# A 65-residue minibinder for a NADAR domain protein

The target is a NADAR domain-containing protein from Pinctada imbricata.

Target sequence: MAMCTTKGNTSSDVNEQYEFFWSSDSPFSQWYFADMTIDGLTFNCAEQYMMYKKAVLMGDDNIASQILEERNPRAQKYLGRRVQNWNQLLWDKHCIDIVKKGNLEKFKQNKYLRRKLMSTFPKTLVEASPYDSIWGIGLHKSDKRAQHKQFWRGTNFLGYILTDIRNYLFAQETD

Starting binder: MSDEDIRALIFILVRARKKSKTEEKKKELIKEAKKLVEKITDPFLYSIGMKVVNQKEETDEAEKQ

All structures and binding effects described here are computed predictions, not measurements.

## Methionine in place of Phe44

Phe44 lies in the binder's third helix. The starting design, the first baseline, has no reliable pose, so its contacts are unknown. With methionine here, predicted association is disfavored relative to the baseline. The variant also lacks a dependable pose, leaving the loss unexplained.

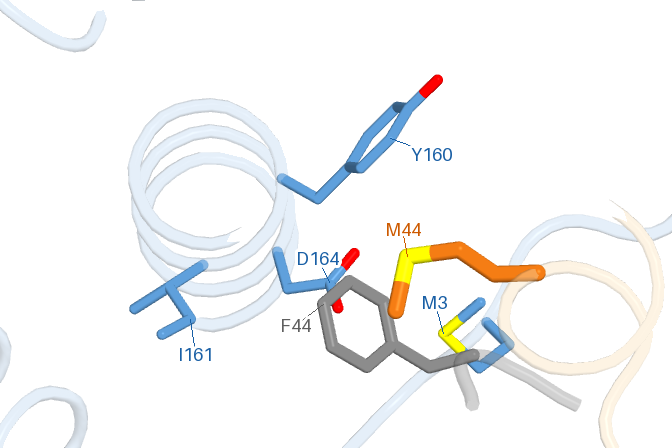
Methionine in place of Phe44 near target Tyr160, Ile161 and Asp164, with the old side chain gray, the new one orange and target residues blue. Here and below, any dashes link polar atoms that lie close in one sampled model; only those that persist from model to model count as bonds in the text.

## Tyrosine in place of Ile48

Ile48, one turn along, likewise has no assignable partners. The tyrosine variant seems, by prediction, to bind less strongly than the baseline. Its placement remains uncertain, so no contact can be blamed.

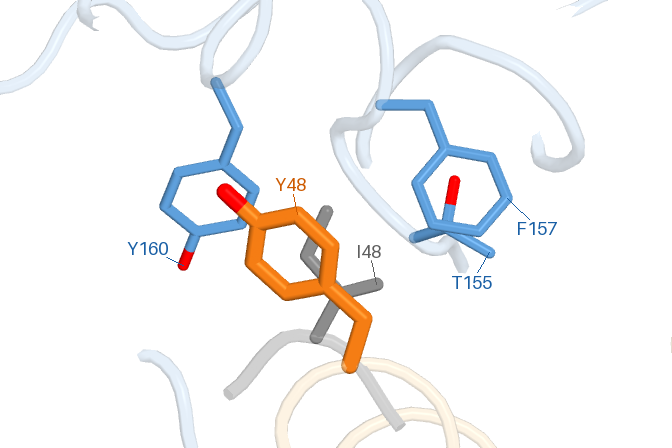
Tyrosine in place of Ile48, with target Thr155, Phe157 and Tyr160.

## Arginine in place of Leu45

Leu45 is another third-helix hydrophobe with unknown contacts. Introducing arginine is predicted to impair binding. Charge may be unwelcome here, but no trustworthy pose supports that inference.

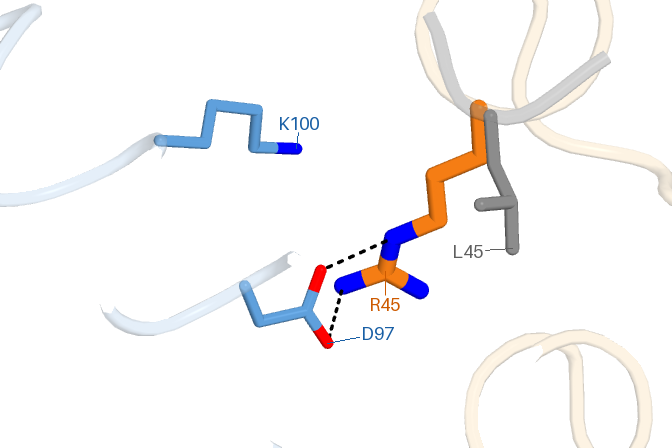
Arginine in place of Leu45 near target Asp97 and Lys100, with the old binder laid onto the new pose.

## Histidine in place of Lys51

Lys51, also in the third helix, has no established partners. Once histidine replaces it, the modelled interaction is strengthened, and this variant becomes the baseline.

A credible pose emerges, with His51 hydrogen-bonding to the backbone of target Lys149 and Gly154 and resting against Lys149, Trp152 and Thr155. A compact, largely neutral ring probably suits this loop and the nearby lysine better than a long cation does.

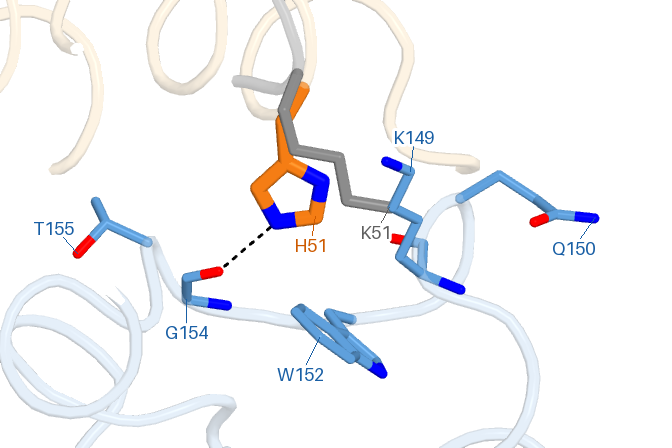
Histidine in place of Lys51, with target Lys149, Trp152, Gly154 and Thr155.

## Lysine, histidine and serine in place of Glu4, Phe11 and Glu38

In the first helix, Glu4 leans on target Lys93, while Phe11 nestles among Asp92, Cys95, Ile96, Ile134, Trp135 and Phe157. Glu38, in the second helix, has no lasting partner. The predicted result is much poorer binding.

The pose is no longer reliable. A polar ring at position 11 plausibly fits that mostly hydrophobic patch badly, though the other substitutions may contribute.

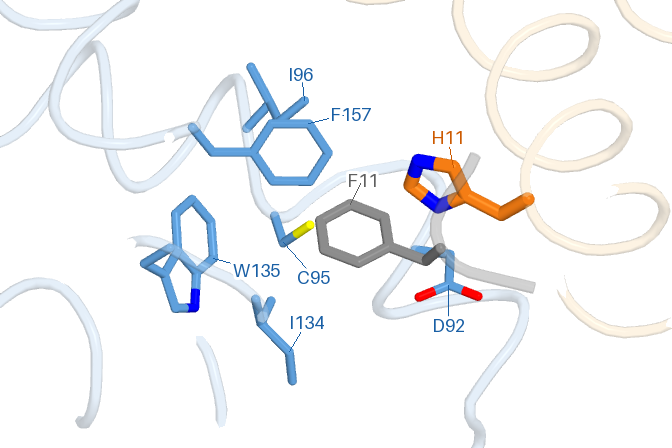
Histidine in place of Phe11, with target Cys95, Ile96, Ile134, Trp135 and Phe157.

## Valine, valine and arginine in place of Arg7, Thr59 and Ala62

First-helix Arg7 touches target Ile96 and forms a salt bridge with Asp97, but lies near the like-charged Lys100. In the binder's tail, Thr59 grazes target Arg145 and Arg153, and Ala62 makes no steady contact. In this variant the predicted hold is stronger, and all three substitutions are carried forward.

Val7 has no stable partner, Val59 brushes Arg153, and Arg62 lies against Arg145, close to its charge and that of Arg153. The binder shifts: Phe44 gains target Ile161 and His51 gains Tyr160, while Ile10 loses Phe157 and Phe11 loses Cys95 and Ile96. Better seating of the third helix may outweigh the lost salt bridge, but no single substitution can be credited.

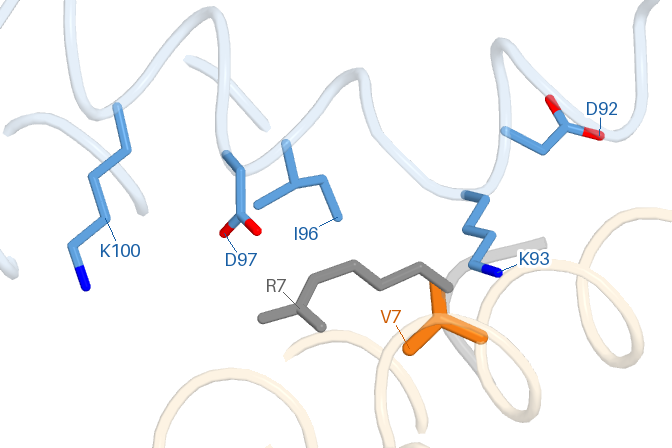
Valine in place of Arg7, with target Ile96, Asp97 and Lys100.

## Arginine in place of Glu4

Glu4 rests on target Lys93 and now sits near the like-charged Asp97. For the binder carrying arginine, computed association is less favorable than for the baseline.

Arg4 keeps the Lys93 contact and forms a salt bridge with Asp97. Positive charge beside Lys93, at the start of a helix where acidic residues are generally stabilizing, may cost more than the bridge returns.

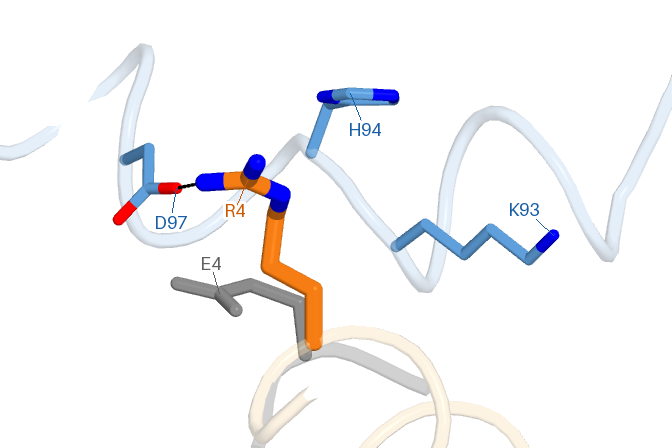
Arginine in place of Glu4, with target Lys93, His94 and Asp97.

## Phenylalanine in place of Glu4

Here the same glutamate, between target Lys93 and Asp97, gives way to an aromatic ring. The variant is predicted to bind far less strongly than the baseline. No convincing pose survives, perhaps because a bulky hydrophobe suits these charged surroundings poorly.

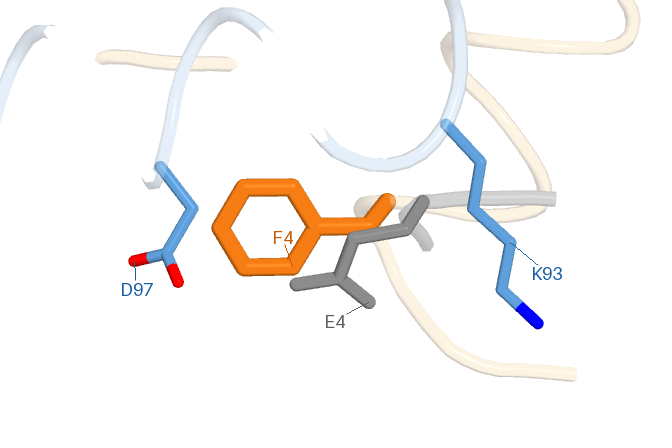
Phenylalanine in place of Glu4, with target Lys93 and Asp97.

## Aspartate in place of Glu4

Aspartate keeps the charge of Glu4 beside target Lys93 and Asp97 on a shorter side chain. This substitution impairs modelled binding.

Asp4 has the same neighbors, but the binder moves, bringing Phe44 onto target Lys100 and taking Gln55 off Gly154. Together, the variants at this position suggest that glutamate's length matters as well as its charge.

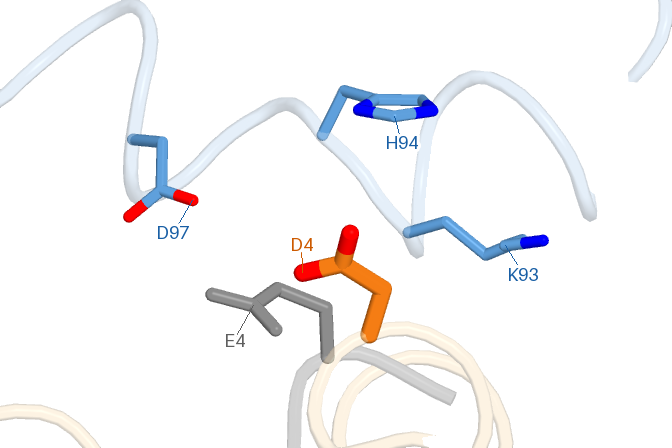
Aspartate in place of Glu4, with target Lys93, His94 and Asp97.

## Alanine in place of Lys35

Lys35, in the second helix, has no persistent target contact. With alanine there, the predicted interaction is strengthened, giving a new baseline.

Ala35 is equally uninvolved, and binder Arg15 loses its contact with target Gln88. The interface does not explain the gain, although alanine's helical preference might steady the fold.

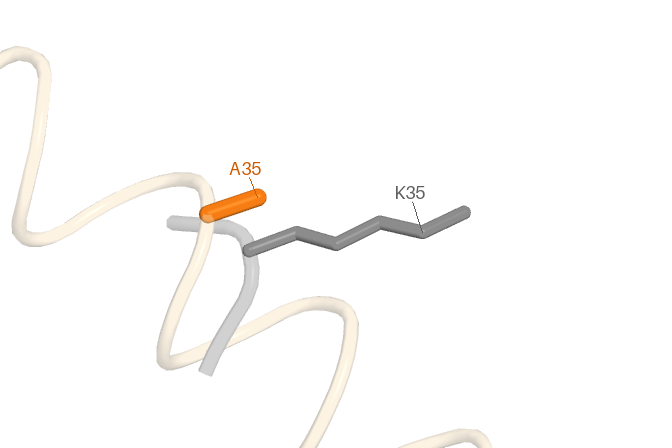
Alanine in place of Lys35, with no target residue close enough to draw.

## Leucine, serine and methionine in place of Phe44, Val52 and Lys56

Along the third helix, Phe44 lies against target Lys100, Tyr160, Ile161 and Asp164, Val52 meets Phe157, and Lys56 skims Gln150. The prediction for this combination is much poorer binding.

Leu44 keeps the same partners, but Ser52 only grazes Thr155 and Phe157, and Met56 has no regular contact. As the pose shifts, Glu4 leaves target Lys93, while Ile48 gains Ile96 and His51 gains Thr155 and a hydrogen bond to Tyr160. Reduced hydrophobic coverage is a plausible cause, though the substitutions cannot be separated.

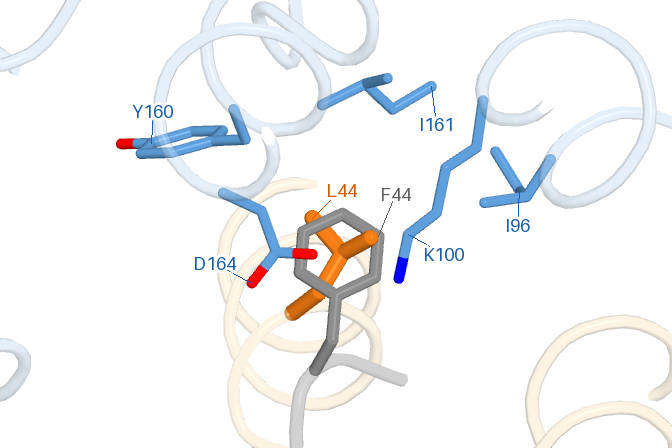
Leucine in place of Phe44, with target Lys100, Tyr160, Ile161 and Asp164.

## Serine in place of His51

In the current baseline, His51 hydrogen-bonds to target Lys149 and packs against Tyr160. In the serine variant, the computed hold is far weaker.

Ser51 touches Thr155 and bonds to its backbone instead. Elsewhere some contacts form, including Phe11 with target Ile96, while Glu4, Ala8 and Leu45 lose Lys93, Asp92 and Ile96, respectively. Since lysine also fares worse here, histidine's advantage probably lies in combining hydrogen bonding with a flat packing surface.

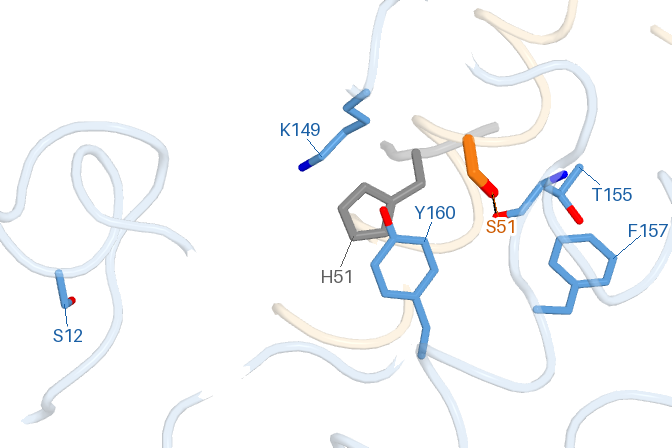
Serine in place of His51, with target Lys149, Thr155, Phe157 and Tyr160.

## Isoleucine, valine and alanine in place of Arg15, Phe44 and Glu58

First-helix Arg15 forms a salt bridge with target Asp92, Phe44 contacts Lys100, Tyr160, Ile161 and Asp164, and Glu58 in the tail brushes Arg153. Predicted association is strongly disfavored relative to the baseline.

The variant cannot be placed reliably. Removing the salt bridge and shrinking the aromatic side chain could each contribute.

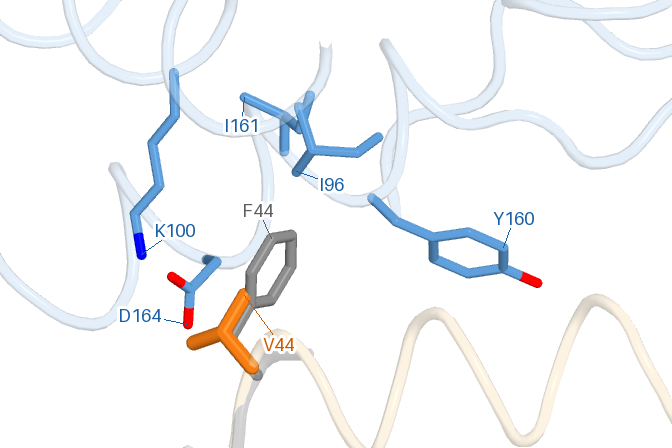
Valine in place of Phe44 near target Lys100, Tyr160, Ile161 and Asp164, with the variant laid onto the earlier design's pose.

## Isoleucine in place of Ala33

Ala33, in the second helix, makes no sustained contact with the target. The isoleucine variant is predicted to bind more strongly and becomes the baseline.

Ile33 also stays off the interface, but the pose adjusts. Phe11 regains target Cys95 and Ile96, Glu4 reaches His94, and Phe44 loses Tyr160. The larger side chain may act indirectly, by changing how the binder's helices pack together.

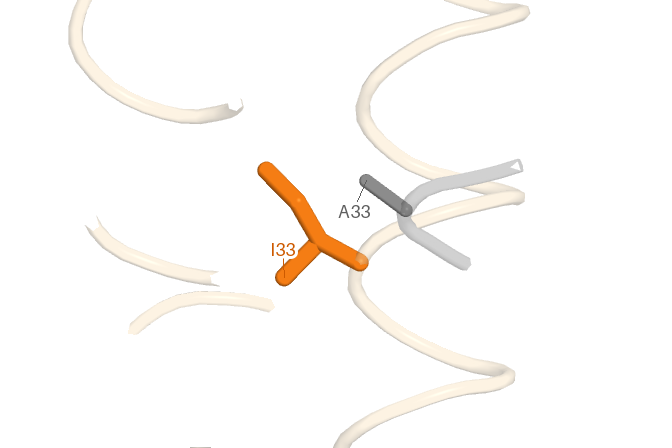
Isoleucine in place of Ala33, with no target residue close enough to draw.

## Valine in place of Ile48

Ile48 sits against target Phe157, Tyr160 and Ile161. Introducing valine has essentially no effect on predicted binding, so the baseline stands.

Val48 retains Phe157 and Ile161 but loses Tyr160, while binder Val14 picks up Thr155. Given the earlier tyrosine result, this site seems to prefer a modest aliphatic side chain.

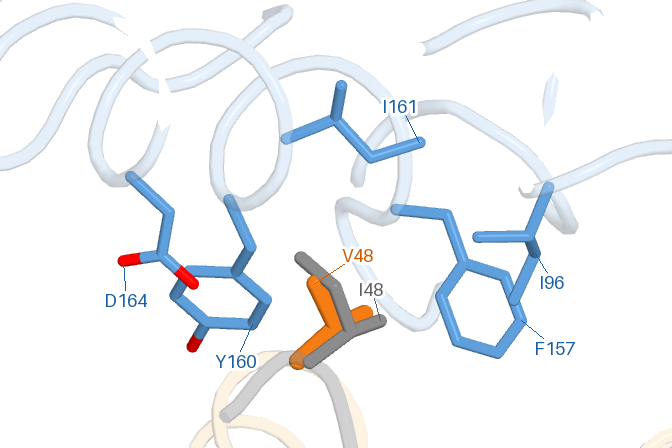
Valine in place of Ile48, with target Phe157, Tyr160 and Ile161.

## Aspartate in place of Glu61

Glu61 lies in the tail without a steady partner. With aspartate, the modelled interaction is preserved, and the baseline is kept. Asp61 is similarly unengaged, which probably explains the indifference.

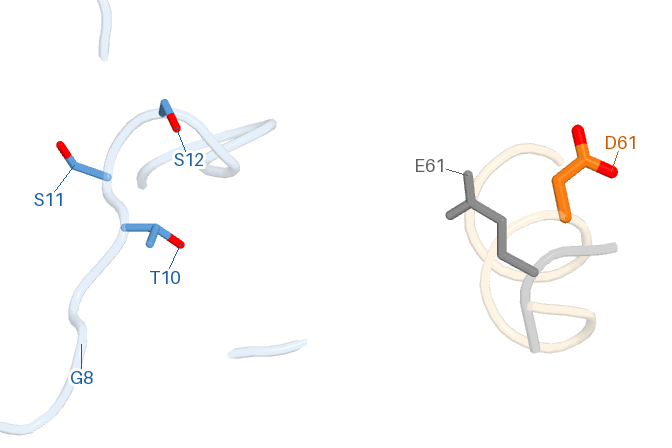
Aspartate in place of Glu61, with target Thr10, Ser11 and Ser12.

## Alanine, valine and leucine in place of Pro43, Ile48 and Asp60

Pro43, early in the third helix, and Asp60, in the tail, lack lasting contacts, while Ile48 meets target Phe157, Tyr160 and Ile161. Predicted binding is about the same, and none of these substitutions is retained.

Ala43 just reaches target Thr5, Leu60 stays free, and Val48 again gives up Tyr160. Binder Val14 and Val52 gain Thr155. The main hydrophobic contacts persist, consistent with the result for valine alone.

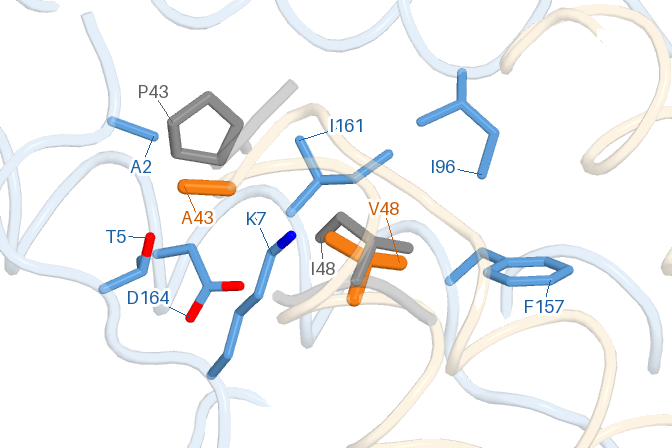
Valine in place of Ile48 and alanine in place of Pro43, with target Thr5, Ile96, Phe157 and Ile161.

## Threonine, arginine and histidine in place of Asp5, Ala8 and Leu45

In the first helix, Asp5 forms a salt bridge with target Lys93, and Ala8 fits against Asp92 and Lys93. Leu45 covers Ile96. In this variant, the predicted hold is much weaker.

No dependable pose remains. A lost salt bridge, crowding at position 8 and polarity beside Ile96 are all possible causes.

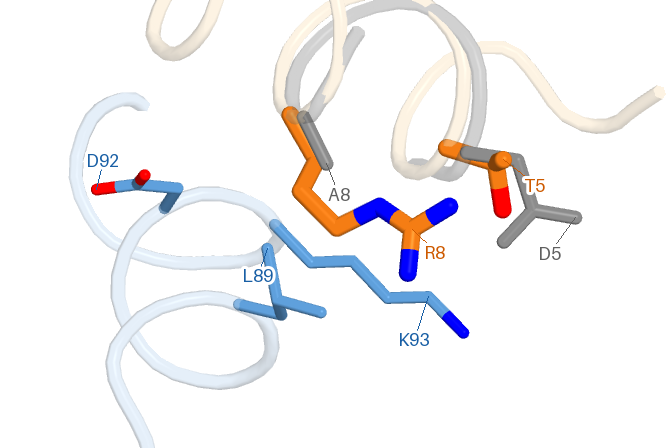
Arginine in place of Ala8 and threonine in place of Asp5, with target Leu89, Asp92 and Lys93.

## What this target wants from a binder

The best design carries Val7, Ile33, Ala35, His51, Val59 and Arg62. It is predicted to bind far better than the start, with a confidently modelled interface.

Final binder: MSDEDIVALIFILVRARKKSKTEEKKKELIKEIKALVEKITDPFLYSIGMHVVNQKEEVDEREKQ

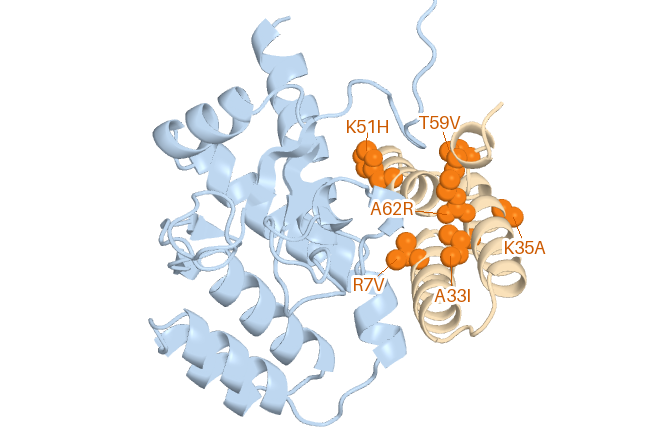
The final complex, with the target pale blue, the binder pale orange and side chains that differ from the start as orange spheres.

The predictions favor a hydrophobic center supplied by the binder's first and third helices. Phe11 covers target Cys95, Ile96 and Phe157, Phe44 lies against Lys100, Ile161, Asp164 and Ile165, Leu45 meets Ile96, and Ile48 and Val52 meet Phe157. Position 48 accepts isoleucine or valine. Every replacement at 11, 44, 45 or 52 fares worse, although most come alongside other substitutions.

Around this center, the models favor matched polar groups. Glu4 and Asp5 face target Lys93, Arg15 pairs with Asp92, and the small Ala8 fits against both target residues. Histidine is preferred at 51, where it finally packs against Tyr160 and joins Ser47 in hydrogen-bonding to Asp164. Further hydrogen bonds link binder Lys18 to Ser133, Gln55 to Tyr160 and the Thr155 backbone, and Lys56 to the Trp152 backbone.

Away from the interface, the predictions favor Ile33 and Ala35, presumably through the binder's own fold. They argue against making the central hydrophobes polar, putting tyrosine at 48, giving up the ring at 51, or replacing Glu4, even when the replacement gains a salt bridge.